Mutating a minibinder against a single-stranded DNA-binding protein

Our starting design is a 64-residue minibinder whose two helices lie against strands and loops of a single-stranded DNA-binding protein from Actinomycetota.

Target sequence: MASASLRQRVNEVRVVGRASAPPERRTLPSGDEVVLFRVVVPRASGRGADTLPVSVGPAPLRGRPGPDQVGRRMLAQAERASAGDQVEVLGELRRRWWSAGTGRASRIEIRATSVTVIDPVDA

Starting binder: SEEVRQLLRKGYQAERRADDLEDEGMMYPPGSEESRRLLAAAESYFDKSGNYYHEGWKLQDAEQ

Structure prediction before any mutation:
């Protein structure tokens, strides 16, 4: 235990699996865009698989200047995946919140910083 | 193969059902009976979905 830095944060995820359906682009009320899909990862036990939600973005709409160019490229890269493609997803775990009835609801998802198609499905 | 397509289709259908059940369960207070029951049902469908996808892609790989 050489270090106990309370300022250090580690939130890193790497998964390799197959996209269950074509990634879906959506426009948020802010005008920002996200790309959503799920990656299916076989369990180590050999019994079934985990279906993990992945989001890419949000990224500002096309045409706004500034650092959003990297985010937009990531959206485009994610959208190139097809159902069944083997992908590598790098990112972090995030809890997404929204209004639900009179309260708030949340869901854990992988917020991707990289989505790479490793083994595309043959047509 | 038709068998692979049927398995993957079942995976997708179960995934859609699970997604809907999860969204509905999130409309109730966390820990409520309604939320727990709907989220448990969603988990069951996610598990079925993963099984269908896994078996479908496994069969597809074996057909190479």
């Amino acid at each position: 235990m050489a270090s106990a830095s309370l300022r250090q944060r580690v939130n890193e995820v790497r998964v390799v699996g197959r996209a269950s359906a074509p990634p879906e682009r959506r426009t948020l009320p802010s005008g920002d865009e996200v790309v959503l899909f799920r990656v299916v990862v076989p369990r180590a036990s050999g019994r079934g698989a985990d279906t993990l939600p992945v989001s890419v973005g949000p990224a500002p709409l096309r045409g706004r200047p500034g650092p959003d160019q990297v985010g937009r490229r990531m959206l485009a890269q994610a959208e190139r995946a097809s159902a069944g493609d083997q992908v590598e997803v790098l990112g972090e775990l995030r809890r997404r919140w929204w209004s639900a009835g009179t309260g708030r609801a949340s869901r854990i998802e992988i917020r991707a910083t990289s989505v790479t198609v490793i083994d595309p499905v043959d047509a | 193969s038709e068998e692979v397509r049927q398995l993957l289709r079942k995976g997708y259908q179960a995934e859609r059902r699970a997604d809907d059940l999860e969204d509905e369960g999130m409309m109730y207070p966390p820990g409520s009976e309604e939320s727990r029951r709907l989220l448990a049902a969603a988990e069951s469908y996610f598990d079925k979905s993963g099984n269908y996808y896994h078996e479908g892609w496994k069969l597809q790989d074996a057909e190479q």

On the binder's first helix, Glu15 and Asp19 pair with target Arg38, and Glu22 with target Arg107, while Met26 rests on target Trp98. On the second, Phe46, Tyr53, His54 and Trp57 cover a surface that includes target Ser20, Arg38, Val40 and Pro42. Binder Asp47 and Asp61 pair with target Arg43 and Arg18, respectively. All structures and outcomes here are computed rather than measured, and may be mistaken.

Binder Glu22 forms a salt bridge with target Arg107. Is p.Glu22Gln harmful or helpful to the complex?

Prediction: Neither; it is roughly neutral, and we keep the starting design. The uncharged glutamine only grazes target Arg38 and Arg107, which suggests that this salt bridge adds little here.

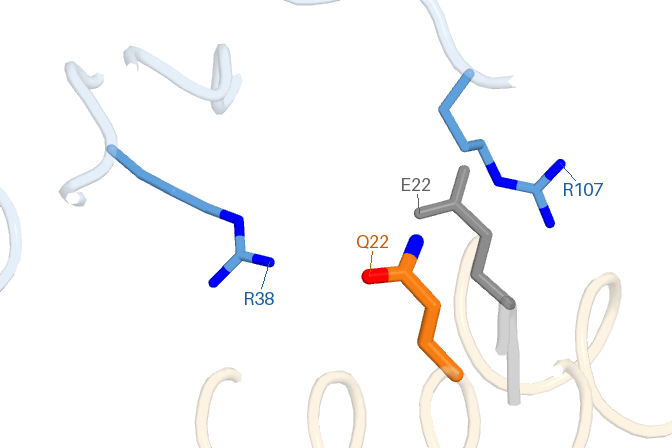
The p.Glu22Gln site with target Arg38 and Arg107, showing the old side chain in gray, the new one in orange and target residues in blue. In every panel, a dashed line is a polar contact in that particular model; the discussion ignores those that don't recur across predictions.

Binder Gly50, in the second helix, scarcely reaches target Val40, Ala49 and Thr51. Should p.Gly50Ala go into the next round?

Prediction: Yes; it seems to boost binding, and we carry it forward. The alanine settles against target Ala49. Its methyl group probably fills a small gap, and alanine also favors a helix more than glycine does.

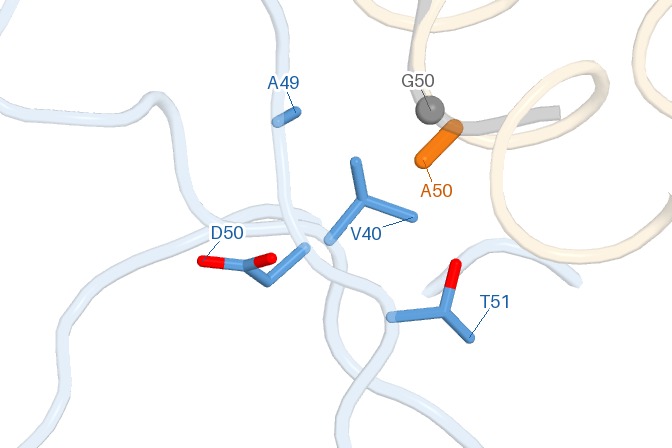
The p.Gly50Ala site with target Val40, Ala49, Asp50 and Thr51.

Further along that helix, Trp57 lies against target Arg18, Val40 and Gly84. Compare the p.Trp57Tyr variant with the best design so far: which binds more tightly?

Prediction: The best design so far, by a wide margin. The variant cannot be placed reliably on the target. Tyrosine is aromatic too, but its smaller ring may fail to span the patch that tryptophan covers.

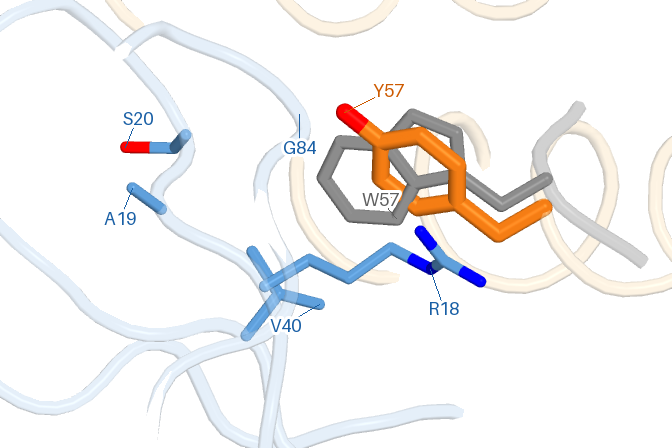
The p.Trp57Tyr site with target Arg18, Ala19, Ser20, Val40 and Gly84.

Binder Asp23, in the first helix, has no lasting contact with the target. Briefly, what does p.Asp23Gln do to binding?

Prediction: Improves it, so Gln23 stays. It brushes target Arg26, too lightly to explain much. Glutamine's greater tendency to form a helix may contribute.

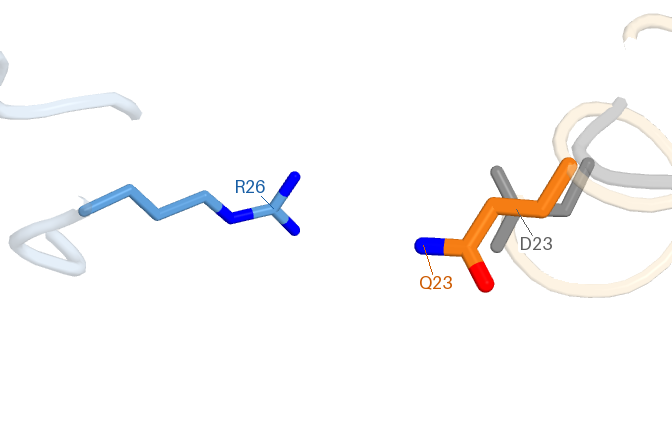
The p.Asp23Gln site with target Arg26.

Near the end of the second helix, binder Asp61 makes a salt bridge with target Arg18. Is p.Asp61Trp harmful or helpful?

Prediction: Very harmful, and Asp61 remains. No dependable arrangement of the complex emerges. The cause could be the lost charge pair, the bulky ring introduced one turn from binder Trp57, or both.

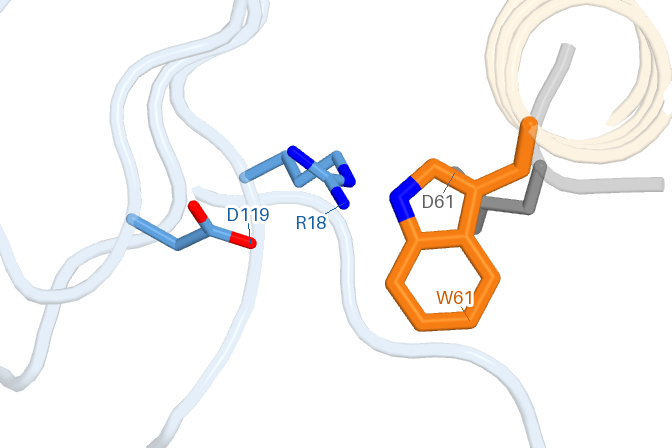
The p.Asp61Trp site with target Arg18 and Asp119.

Binder Tyr12, in the first helix, leans on target Ala21 in the starting design but holds no steady contact in the best design so far. Should we take p.Tyr12Lys forward?

Prediction: Yes; binding appears stronger, and we adopt it. Lysine finds no regular partner on the target either, so the contacts do not explain the gain.

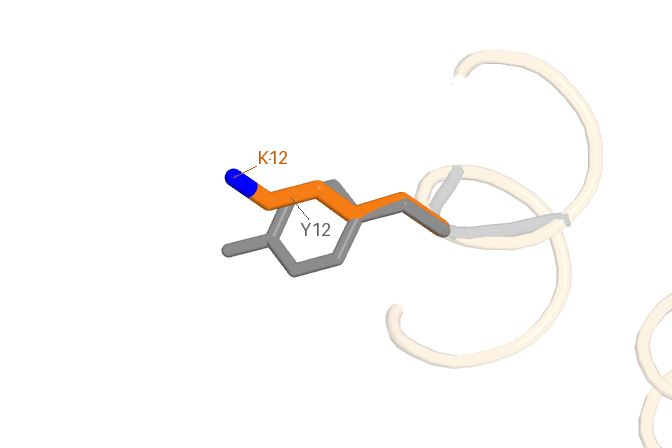
The p.Tyr12Lys site, with no target residue near enough to draw.

Binder Tyr53, in the second helix, rests on target Ser20 and hydrogen-bonds to its backbone. Which binds more tightly, the p.Tyr53Ile variant or the best design so far?

Prediction: The best design so far, by a long way. The variant has no trustworthy bound position. Isoleucine cannot make that hydrogen bond, but shape may matter more: it branches right beside the backbone, which could spoil both the helix and its fit.

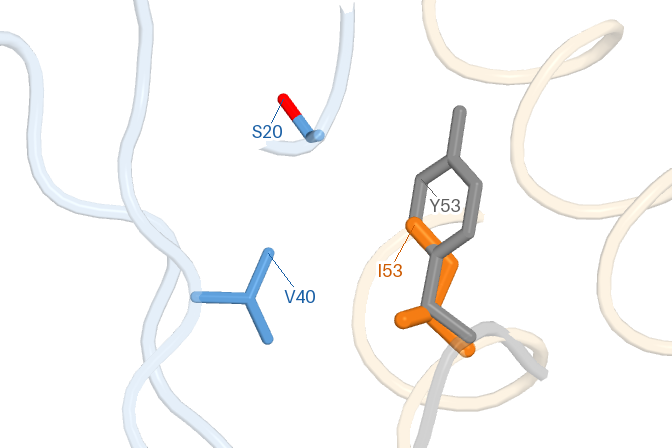
The p.Tyr53Ile site with target Ser20 and Val40.

Binder Glu15 both hydrogen-bonds to target Ser20 and forms a salt bridge with target Arg38. In short, how does p.Glu15Asp affect binding?

Prediction: Impairs it, so we keep glutamate. Aspartate holds the salt bridge but loses the hydrogen bond, probably because it is one carbon shorter. A new backbone hydrogen bond between binder Phe46 and target Thr51 apparently does not compensate.

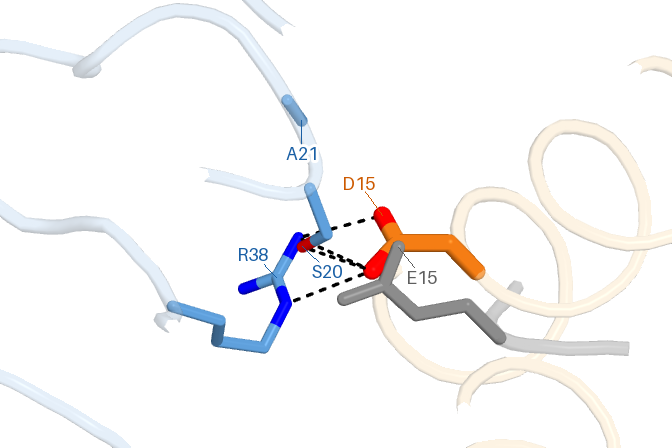
The p.Glu15Asp site with target Ser20, Ala21 and Arg38.

Binder Ala50 sits against target Ala49. Is the reversal p.Ala50Gly harmful or helpful to the present complex?

Prediction: Harmful, and alanine stays. Glycine again only skims target Val40, Ala49 and Thr51. Although binder Met26 gains a backbone hydrogen bond with target Trp98, the result supports the value of that methyl group.

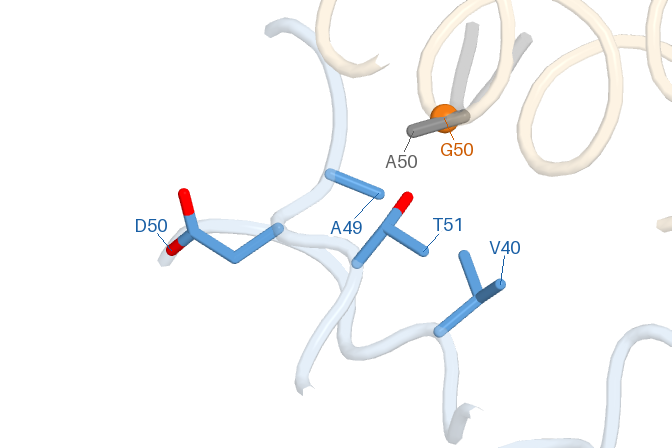
The p.Ala50Gly site with target Val40, Ala49, Asp50 and Thr51.

Binder Asp19, in the first helix, pairs with target Arg38. Should the charge reversal p.Asp19Lys go into the next round?

Prediction: Optional; binding seems unaffected, and we leave it out. Lysine forms a salt bridge with target Glu24. Binder Glu22 picks up a bridge to target Arg38 as Glu15 loses its own, and binder Phe46 meets target Thr51. These exchanges may cancel out.

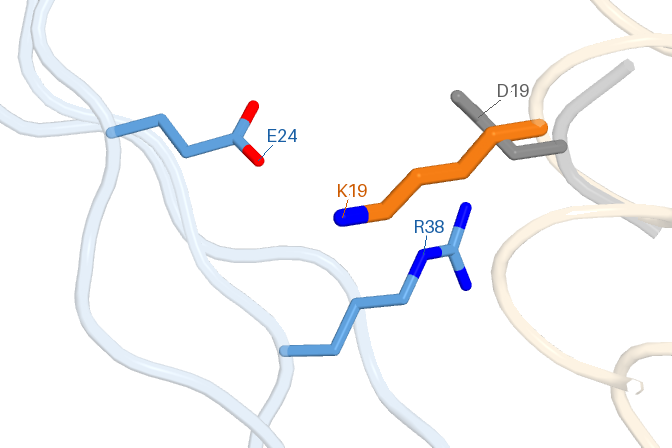
The p.Asp19Lys site with target Glu24 and Arg38.

With Gln23 and Lys12 now in the binder, its Trp57 still covers target Arg18, Val40 and Gly84. Compare p.Trp57Tyr in this setting with the best design so far: which holds the target more tightly?

Prediction: The best design so far, again by a large margin. The variant's placement is once more uncertain, strengthening the inference that this patch needs tryptophan's broad ring system.

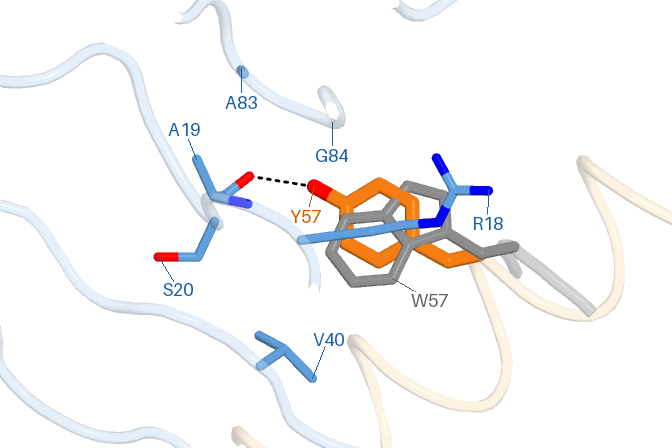
The p.Trp57Tyr site with target Arg18, Ala19, Ser20, Val40, Ala83 and Gly84.

Binder His54, in the second helix, nestles against target Pro42, Gly48 and Ala49. Briefly, what does p.His54Arg do to binding?

Prediction: Impairs it severely, and histidine stays. The variant yields no convincing complex. A compact ring probably suits this spot better than a long, positive side chain approaching an arginine-rich surface.

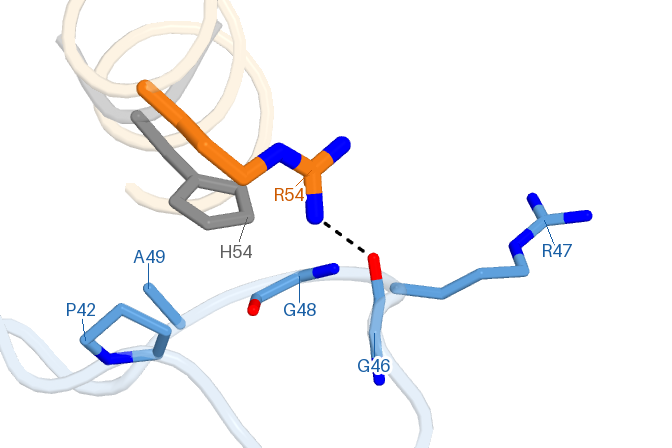
The p.His54Arg site with target Pro42, Gly46, Arg47, Gly48 and Ala49.

Binder Glu43, in the second helix, makes no consistent contact with the target. Is p.Glu43Asp harmful or helpful?

Prediction: Helpful, and we carry it forward. Aspartate lightly touches target Arg107, and binder Phe46 gains a backbone hydrogen bond with target Thr51. The shorter side chain may hold its negative charge in a better place near the arginine.

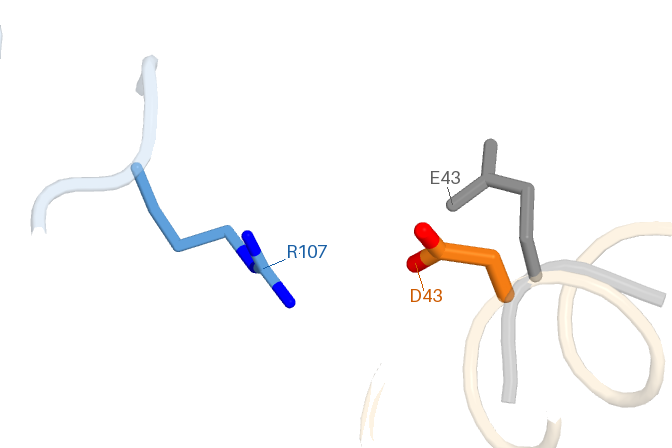
The p.Glu43Asp site with target Arg107.

Binder Asp19 pairs with target Arg38, its neighbor Asp20 has no stable target contact, and binder Tyr53 still lies on target Ser20, hydrogen-bonded to its backbone. Should p.Asp19Glu, p.Asp20Ser and p.Tyr53Leu go forward together?

Prediction: Yes; the combination seems to boost binding and becomes the best design so far. Glu19 keeps the salt bridge and also lies along target Arg38, binder Ser20 has no steady partner, and Leu53 rests on target Ser20 without the hydrogen bond. Binder Glu22 gains a bridge to target Arg38, while binder Phe46 loses its backbone bond with target Thr51.

We cannot credit any one mutation. Still, tyrosine's hydrogen bond looks dispensable in this setting, and leucine may fit where isoleucine does not because it branches further from the backbone.

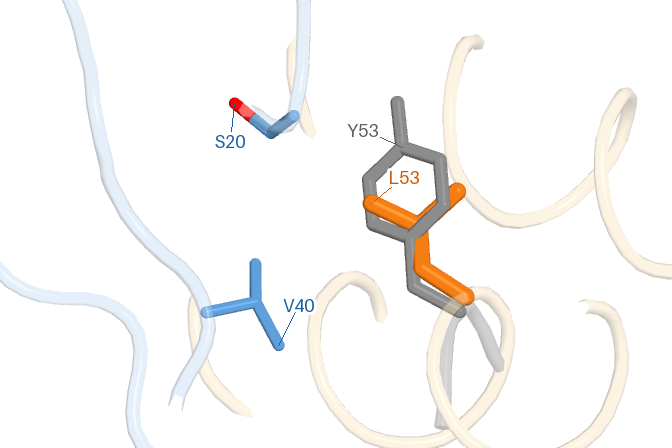
The p.Tyr53Leu site with target Ser20 and Val40.

Binder Arg9, early in the first helix, has no persistent target contact. Which binds more tightly, the p.Arg9Glu variant or the best design so far?

Prediction: Neither; they look equivalent, and Arg9 remains. Glutamate finds no partner either, so this position is probably too far from the target for its charge to matter.

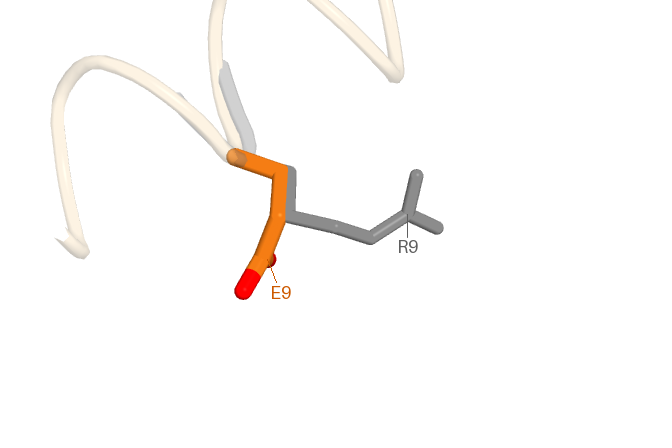
The p.Arg9Glu site, with no target residue close enough to show.

Binder Arg16, in the first helix, starts out near the like charge of target Arg38 but now has no steady target contact. In short, how does p.Arg16Lys affect binding?

Prediction: No appreciable effect, so we keep arginine. Lysine preserves the charge and likewise leaves the target alone, which plausibly explains the tie away from the contact surface; that comparison is the seventeenth in order, and the one just before it follows here, made on the same design.

Binder Glu15 still links target Ser20 and Arg38. Does p.Glu15Arg improve or impair binding?

Prediction: Impairs it, and Glu15 stays. Arginine lies against target Ser20 and Ala21 without the former hydrogen bond or salt bridge. Binder Glu19 also loses its hold on target Arg38, although binder Ala50 gains contact with target Val40 and Thr51. A positive charge here probably disrupts the acidic cluster around that arginine.

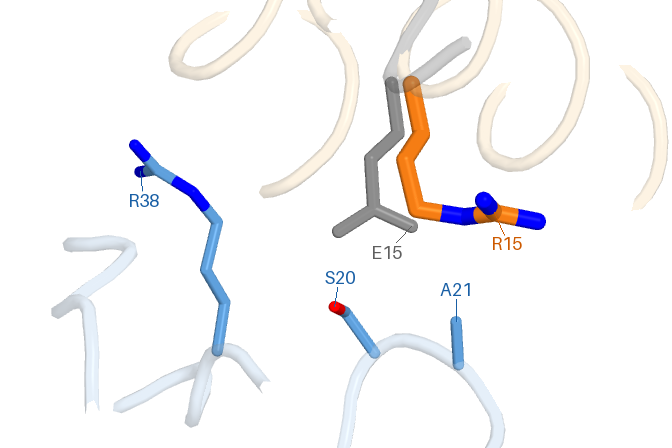
The p.Glu15Arg site with target Ser20, Ala21 and Arg38.

Now take binder Arg16, which has no regular target partner, in its proper turn. Is p.Arg16Lys harmful or helpful to the complex?

Prediction: Neither; it is roughly neutral and is not carried forward. Lysine adds no lasting contact.

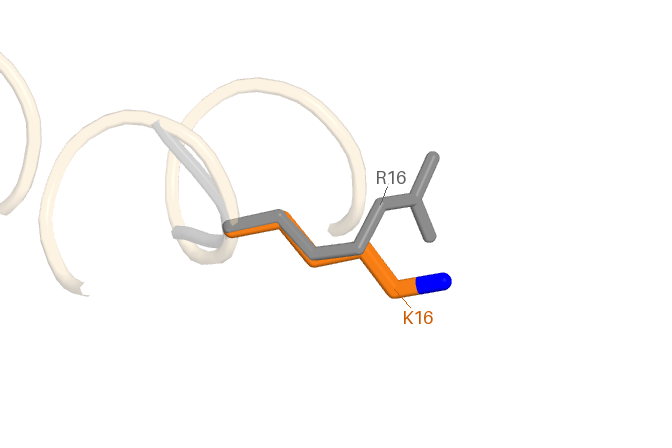
The p.Arg16Lys site, with no target residue near enough to draw.

In the binder's second helix, Leu39 grazes target Arg107, Asp43 now forms a salt bridge with that same arginine, and Gly56 has no lasting target contact. Should p.Leu39Phe, p.Asp43Glu and p.Gly56Ala go forward together?

Prediction: No; they seem to undermine binding badly. Phe39 only brushes target Trp98, and neither Glu43 nor Ala56 holds a target contact. Losing the salt bridge is a plausible cause, consistent with the earlier preference for aspartate, but the other two mutations may share the blame.

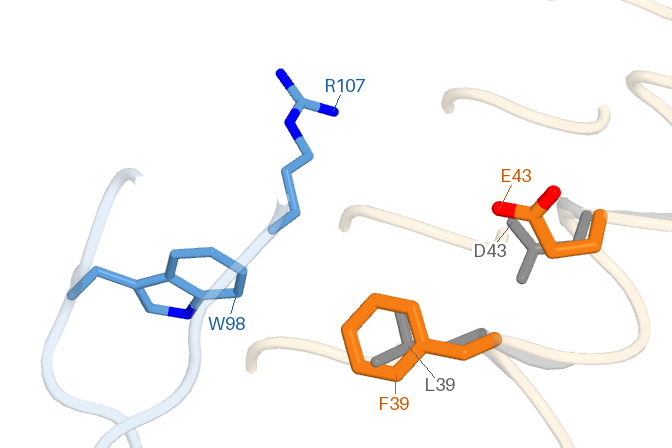
The p.Leu39Phe and p.Asp43Glu sites with target Trp98 and Arg107.

The best design overall carries p.Tyr12Lys, p.Asp19Glu, p.Asp20Ser, p.Asp23Gln, p.Glu43Asp, p.Gly50Ala and p.Tyr53Leu. It is predicted to bind far better than the starting design, with a confidently modelled interface.

Final binder: SEEVRQLLRKGKQAERRAESLEQEGMMYPPGSEESRRLLAAADSYFDKSANYLHEGWKLQDAEQ

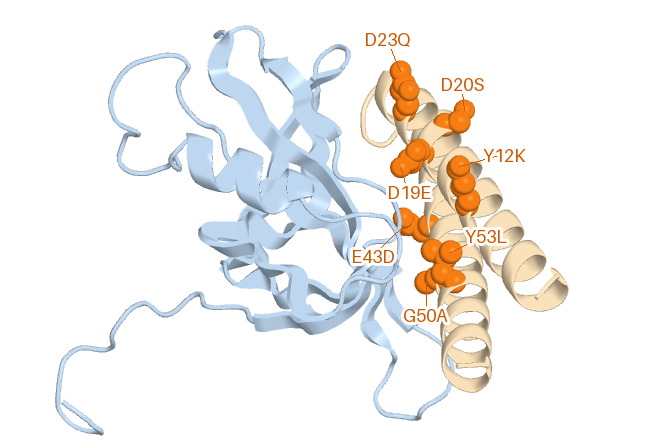
The whole final complex, with the target in pale blue, the binder in pale orange and side chains that differ from the start as orange spheres.

So what does this target want from a binder? The predictions favor well-placed acids facing its arginines: binder Glu15, Glu19 and Glu22 around target Arg38, Asp43 and Glu22 at target Arg107, and Asp61 at target Arg18. Length matters, with glutamate preferred at binder position 15 and aspartate at 43, while positions 19 and 22 each tolerate losing the negative charge.

They also favor a close fit along the binder's second helix: a small alanine at 50, leucine or tyrosine at 53, compact histidine at 54 and broad tryptophan at 57. Binder Met26, Pro30, Phe46, Asp47 and Asn51 complete the modelled interface, though no variant tests them. The substitutions to avoid, on these predictions, are arginine at 15 or 54, glycine at 50, isoleucine at 53, tyrosine at 57 and tryptophan at 61.